A binder for this site on the NADPH-dependent FMN reductase-like domain-containing protein from Pseudomonadota faces a mixed chemical surface. A strand offers backbone hydrogen bonds, while hydrophobic side chains lie among amides and acids on and around it. The problem is to cover the greasy parts without leaving polar groups stripped of water and unpaired.

Target sequence: MAKLLVFSGSTRANSLNAKLAAAAAAIAQQQGADVTLINLADYPASIYNGDDETANGIPESIRQLKKIMAAHDGFIISSPEYNGHIPPLLSNTFSWASRAENDETGMVAYTGKKAAIMGASPGRLGGIRMLPRLRDTLAELGITVVPGFVTLPMATSAFADDGALTNEAAATSTHSLVQRLIASCNA

Starting minibinder, 67 residues: SEKEVLEEQLRGLQNIGKNPRVIAQLQASKKELEEIAKKAGAKIAEIEVEYYEKDGKRIPQYTLHLK

Co-folded model of the target and the binder:
């Protein structure tokens, strides 16, 4: 049974990407995955600076996040796009989570993990420019990113009251993406 | 707010059935968590709690097991 950790690159209330992450988590659970959903706001860290790490080590919040990530086989990440790129939240979180501490390698959160990536936006782009950059970032960290991604444009009206995707094509695409992730985790 | 984010997460998982988990850090009682889940249409099977220190404060971390 694939153990999947699901989160958004956005921590704001009513985030479109938080809604998409939750919808993808529901789809993954329906396909038999063991799903955990988290909020990255629970794992805060200052902007990464090596002097801070030297003086104080890894923040406790990041140590907690690393343990959670290490306990899963793969990730589903739904992220907004800022200036065509991944959010500062994701970049900073991944920077801190790659740092070694004690007997653990810095890559315990990433090595051998699989990922599926997606984006939602209120406009017509749906994260299309950010997603290749997120893929490259994850690949550099040693994560196998499954083929394809989901973009959800015009996402403000894309969710039913129970959180389900209302667009059948988007739901089908998300189902297929998650199916590839689960298959990759089981290979 | 943290409670609003948790409600949205639970709303997205309300119709799934078995064993999804939400891990959330927030100051709330078990009663408040069950009220948030009820508002979201979700059903909680079990609540686990652990405490962690952040910036000198003791923060509960809940693992909400849904059904």
């Amino acid at each position: 049974m694939a153990k999947l950790l699901v989160f958004s690159g956005s921590t704001r209330a009513n985030s479109l990407n938080a809604k998409l992450a939750a919808a993808a988590a529901a789809i993954a659970q329906q396909q038999g995955a063991d799903v955990t959903l988290i909020n990255l706001a629970d794992y805060p860290a200052s902007i990464y600076n090596g002097d801070d790490e030297t003086a104080n080590g890894i923040p406790e919040s990041i140590r907690q996040l690393k343990k959670i990530m290490a306990a899963h086989d793969g990730f589903i990440i739904s992220s907004p796009e800022y200036n065509g790129h991944i959010p500062p939240l994701l970049s900073n979180t991944f920077s801190w989570a790659s740092r070694a501490e004690n007997d653990e390698t810095g890559m315990v959160a990433y090595t051998g993990k699989k990922a599926a990536i997606m984006g939602a936006s209120p406009g017509r782009l749906g994260g299309i420019r950010m997603l290749p950059r997120l893929r490259d970032t994850l690949a550099e960290l040693g994560i196998t990113v499954v083929p394809g991604f989901v973009t959800l444009p015009m996402a403000t009206s894309a969710f039913a009251d129970d959180g389900a995707l209302t667009n059948e094509a988007a739901a089908t695409s998300t189902h297929s993406l998650v199916q590839r992730l689960i298959a990759s985790c089981n290979a | 707010s943290e409670k609003e984010v948790l409600e949205e997460q639970l709303r997205g998982l309300q119709n799934i059935g078995k064993n999804p988990r939400v891990i959330a850090q927030l100051q709330a009682s078990k009663k408040e968590l069950e009220e948030i889940a009820k508002k979201a249409g979700a059903k909680i099977a079990e609540i686990e709690v652990e405490y962690y220190e952040k910036d000198g404060k003791r923060i509960p971390q809940y693992t909400l097991h849904l059904k």

All structures and effects here are computed, with each outcome judged from a predicted interface and none measured in an assay.

At the start, the binder's first helix lies against target A25, A26, L37 and N39. Its first strand pairs with target V35 and L37, and the following loop reaches target D42.

## Mutant 1: positions 1 and 24

Changing S to D at position 1 and A to L at position 24 leaves computed binding about level. Residue 1, at the binder's tip, only grazes target A13 in either form, and residue 24, in the first strand, stays just as marginal to target D42. A new contact between binder K18 and target M1 brings no evident benefit, and the starting design is kept.

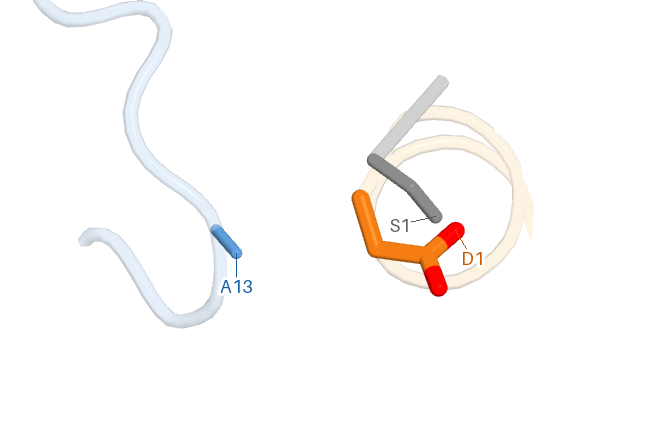
S to D at position 1 beside target A13, with the old side chain gray, the new one orange and target residues blue. Only one of the repeated predictions is pictured each time, with dashes for its possible hydrogen bonds; the description keeps to bonds found in a majority of the models.

## Mutant 2: position 16

With I to V at position 16, computed binding goes up sharply. This loop residue rests against target A26 and Q29 both before and after, so the contacts do not explain the gain. Valine is one carbon smaller and may simply fit more comfortably against the target helix. This mutant becomes the best design so far.

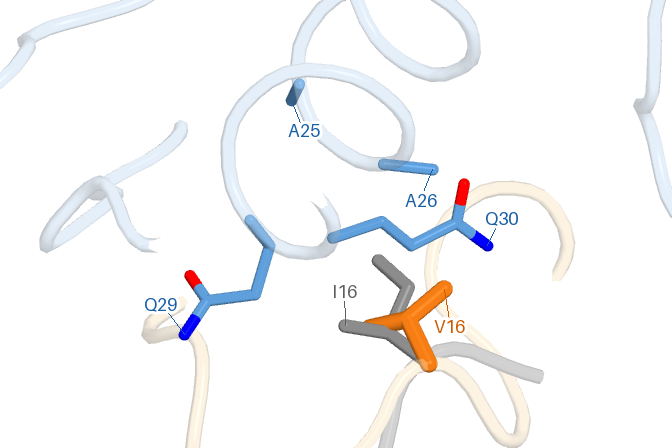
I to V at position 16, with target A25, A26, Q29 and Q30.

## Mutant 3: positions 5, 21 and 24

This mutant combines V to N at position 5, R to Y at position 21 and A to R at position 24, and computed binding goes down steeply. In the first strand, Y21 keeps the backbone pairing but lacks arginine's salt bridge to target D34 and hydrogen bond to target T36. In the helix, N5 loses valine's snug contact with target N39, and binder Q9 and I23 each lose a contact with target I38.

Binder R24 gains a salt bridge to target D42, but the losses apparently outweigh it. No single mutation can be blamed, and none is kept.

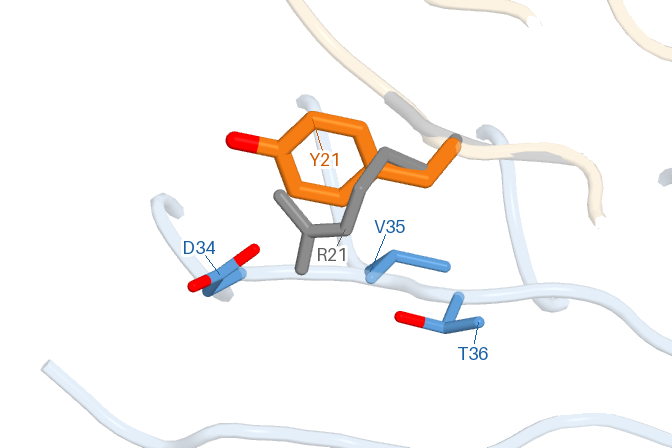
R to Y at position 21, with target D34, V35 and T36.

## Mutant 4: positions 24, 25 and 61

Together, A to R at position 24, Q to K at position 25 and Q to A at position 61 send computed binding far down. Previously, binder Q25 hydrogen-bonded to target D42 and Q64, and Q61, in the binder's third strand, to target Y43. Disturbing these bonds may contribute, but the mutant cannot be placed reliably, so its contacts are unknown. It is set aside.

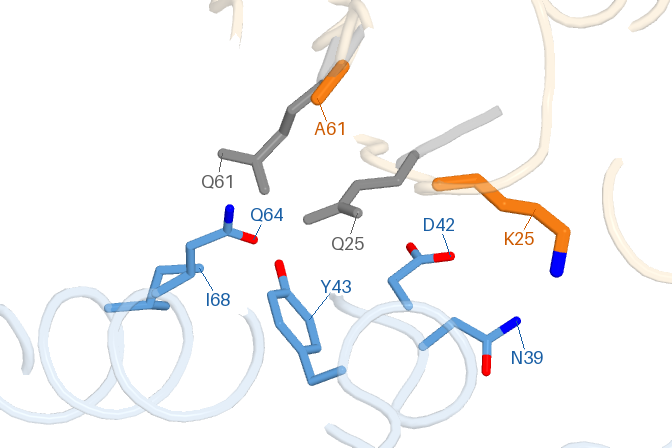
Q to K at position 25 and Q to A at position 61, laid onto the earlier design's pose near target D42, Y43 and Q64.

## Mutant 5: positions 24, 25 and 54

After A to T at position 24, Q to N at position 25 and K to R at position 54, computed binding goes up. The shorter amide of binder N25 trades a hydrogen bond to target Q64 for one to the backbone of target D42. In the second strand, R54 keeps lysine's bond to that backbone and also leans on target P44. Binder T24 remains peripheral, and binder Q61 loses its bond to target Y43.

Closer engagement of this target loop may explain the gain, though the credit cannot be divided. All three mutations carry forward.

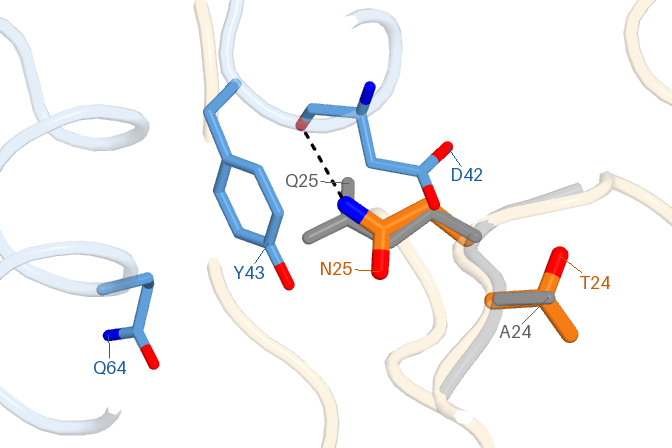
Q to N at position 25 and A to T at position 24, with target D42, Y43 and Q64.

## Mutant 6: positions 2, 9 and 17

Swapping E to K at position 2, Q to K at position 9 and G to M at position 17 drives computed binding down a long way. Binder residue 2 has no stable partner either way, and K9 retains the hydrogen bond to the backbone of target I38.

In the loop, glycine only skims target Q29, whereas methionine presses against target A25, A26, Q29, V35 and L37. The binder shifts, losing contacts with target A13 and D162. The added bulk may displace the helix, although it is not tested alone. These mutations are dropped.

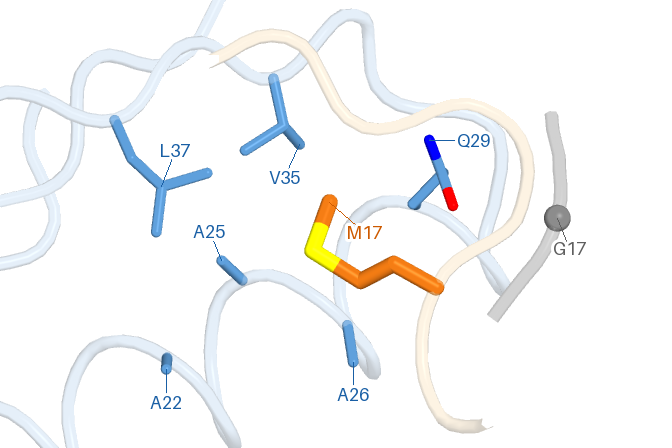
G to M at position 17, with the old binder laid onto the new pose near target A25, A26, Q29, V35 and L37.

## Mutant 7: positions 9 and 20

The mutations are Q to M at position 9 and P to V at position 20, and computed binding goes up. On the helix, M9 gives up a hydrogen bond but lies across target L37, I38 and N39, a largely hydrophobic stretch that plausibly suits a flexible, nonpolar side chain. Binder V20 touches target Q29 as proline does, and valine generally suits a strand better.

Elsewhere, binder E8, N15 and N19 gain contacts with target A13, D162 and D34 respectively, while binder R11 loses its hold on target D162. The pair shares the credit and joins the best design so far.

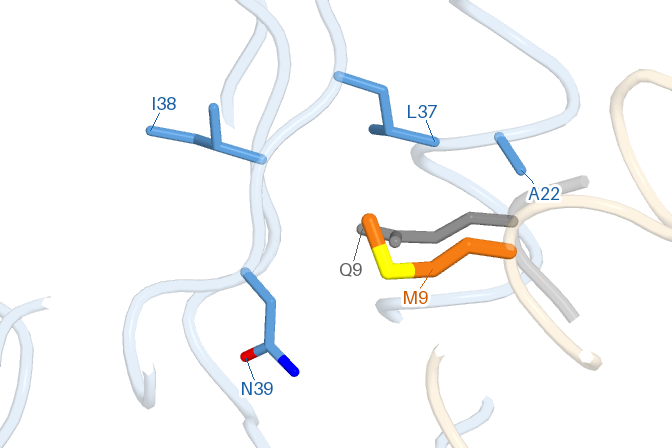
Q to M at position 9, with target A22, L37, I38 and N39.

## Mutant 8: position 16

Mutating V to H at position 16 makes little difference to computed binding. Histidine keeps the contact with target A26, reaches target Q30 and hydrogen-bonds to target Q29. However, binder G17 loses its own bond to that glutamine, and binder N19 lets go of target D34. Gains and losses may cancel, and valine stays.

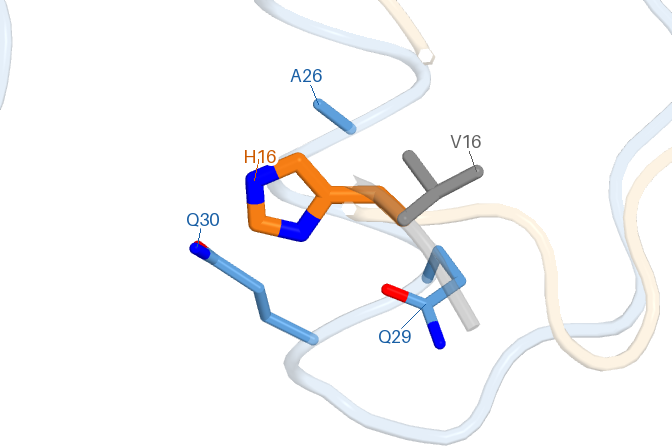
V to H at position 16, with target A26, Q29 and Q30.

## Mutant 9: positions 19, 21 and 61

With N to F at position 19, R to V at position 21 and Q to Y at position 61, computed binding goes down heavily. In the best design so far, N19 and R21 both pair with the target strand and contact target D34, while binder Q61 hardly reaches the target. Placing hydrophobic groups beside that acid, and removing its salt bridge, is a plausible cause. The mutant's placement is too uncertain to confirm this, and it is discarded.

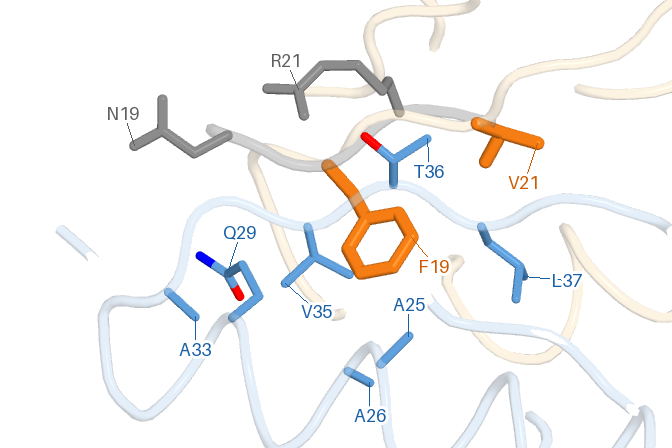
N to F at position 19 and R to V at position 21, laid onto the earlier design's pose near target Q29, A33, V35, T36 and L37.

## Mutant 10: positions 9, 24 and 25

Here M to Q at position 9 accompanies T to R at position 24 and N to R at position 25, and computed binding holds roughly steady. Binder R24 and R25 form salt bridges with target D42 and E60 respectively. Meanwhile, binder Q9 only brushes target L37 and I38, and binder L13 and I23 lose contact with target A26 and I38. The new charge pairs may merely offset poorer hydrophobic packing. Nothing carries forward.

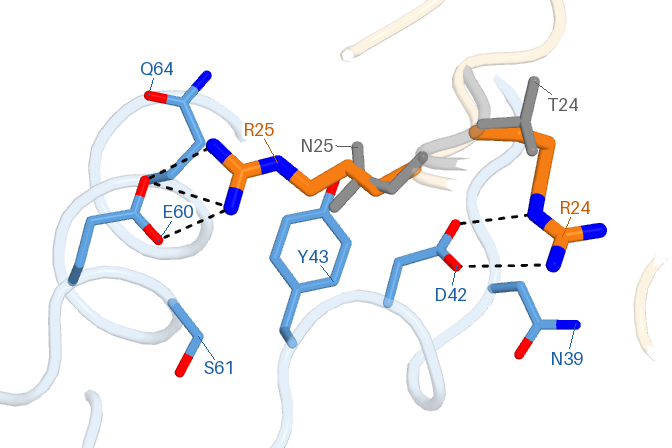
N to R at position 25 and T to R at position 24, with target N39, D42, Y43, E60 and Q64.

## Mutant 11: position 18

For K to R at position 18, computed binding is essentially unchanged. This loop residue bonds to target Q29 through its backbone, which probably explains why either side chain serves. Lysine is retained.

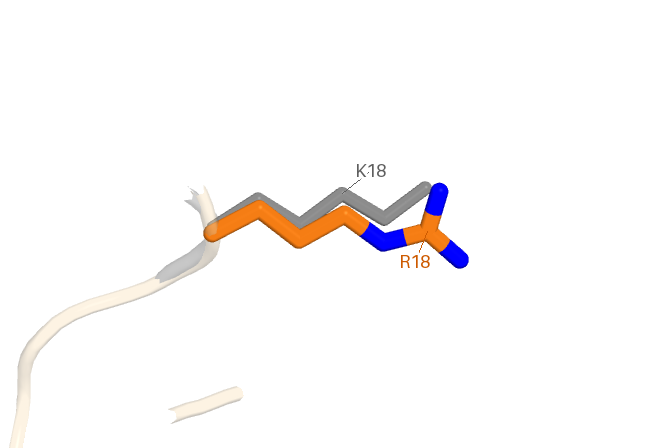
K to R at position 18, with no target residue close enough to be drawn.

## Mutant 12: position 25

Changing N to S at position 25 has no clear effect on computed binding. Serine loses the bond to the backbone of target D42, yet still sits against that residue and bonds to it through its own backbone. The lost bond therefore seems dispensable here. The best design so far keeps asparagine.

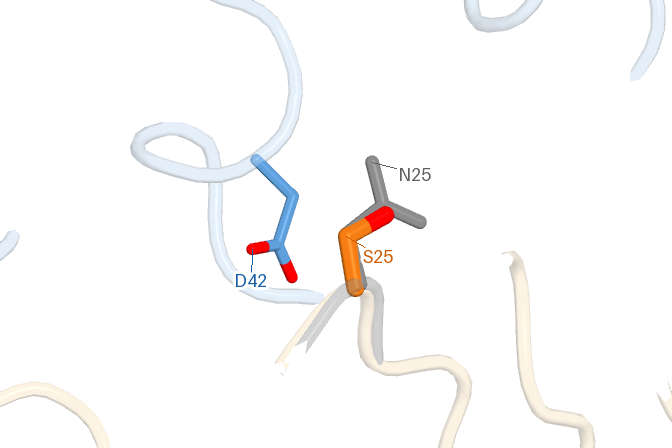
N to S at position 25, with target D42.

## Mutant 13: position 54

After R to T at position 54, computed binding stays about where it was. Threonine touches target E60 in place of arginine's contacts with target D42, P44 and S61. Such tolerance suggests that this second-strand position plays a supporting role. Arginine remains.

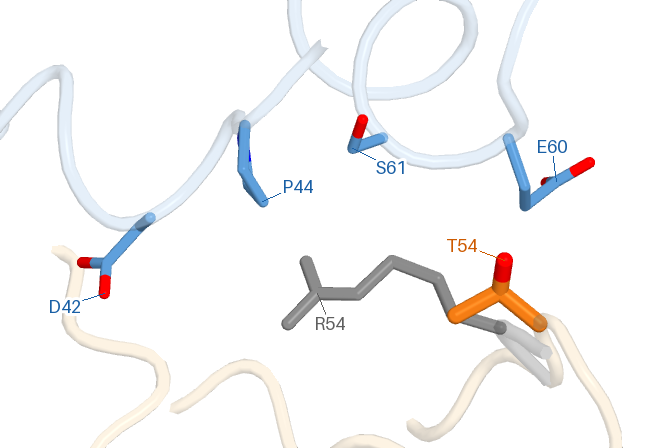
R to T at position 54, with target D42, P44, E60 and S61.

## Mutant 14: position 23

The mutation I to K at position 23 leaves computed binding much the same. Lysine preserves the backbone pairing with target L37, covers target T36 and I38, and reaches target I68, its long carbon chain presumably standing in for isoleucine. Nearby, binder Y52 and Q61 gain contacts while binder R54 loses a hydrogen bond. Isoleucine is kept.

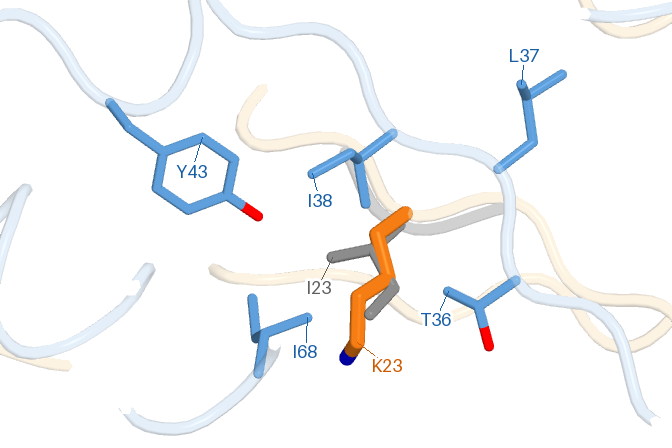
I to K at position 23, with target T36, L37, I38, Y43 and I68.

## Mutant 15: position 21

With R to K at position 21, computed binding scarcely moves. Lysine loses arginine's side-chain hydrogen bonds to target V35 and T36 but keeps the strand pairing and the salt bridge to target D34. Positive charge may thus be what matters, consistent with the steep falls of the tyrosine and valine mutants, though both carry other mutations. Arginine stays.

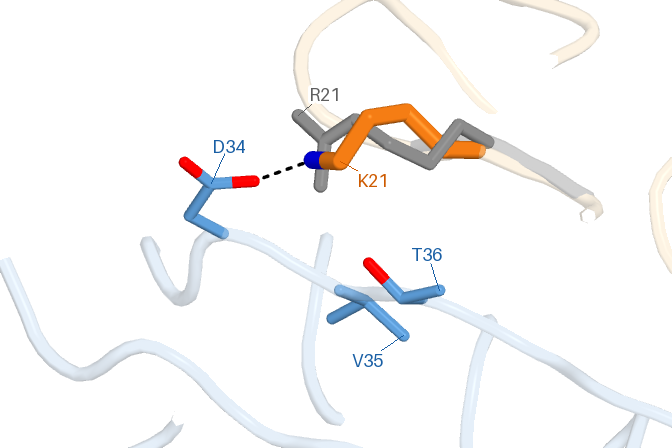
R to K at position 21, with target D34, V35 and T36.

## What the predictions favor

The best design overall is mutant 7, whose computed binding is far above that of the start. It carries M9, V16, V20, T24, N25 and R54.

Final sequence: SEKEVLEEMLRGLQNVGKNVRVITNLQASKKELEEIAKKAGAKIAEIEVEYYERDGKRIPQYTLHLK

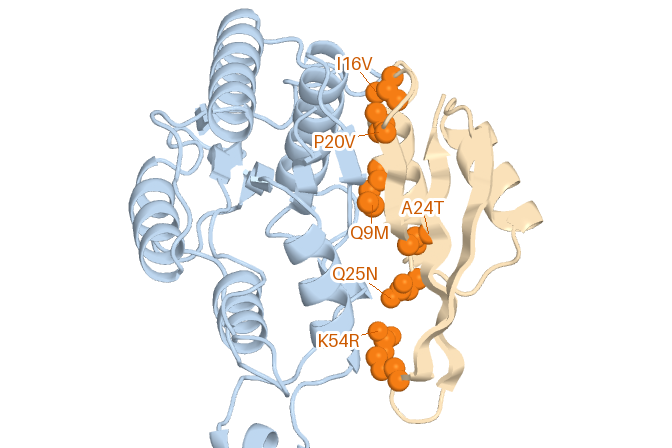
The final complex, with the target pale blue, the binder pale orange and side chains that differ from the start as orange spheres.

The predictions favor a binder whose backbone pairs with target V35 and L37 through positions 19, 21 and 23. Position 21 appears to want arginine or lysine facing target D34, and position 23 enough aliphatic length to cover target T36 and I38. Methionine at 9, favored together with valine at 20, joins binder L13 over target L37. At position 16, valine clearly beats isoleucine, and histidine does about as well as valine.

Around target D42 there is more freedom: asparagine or serine serves at position 25, arginine or threonine at 54, and added salt bridges bring no net gain in the combinations tried. The changes to avoid, each seen only alongside other mutations, are bulk in place of binder G17, uncharged hydrophobic or aromatic residues at 19 and 21, and lysine at 25 combined with alanine at 61.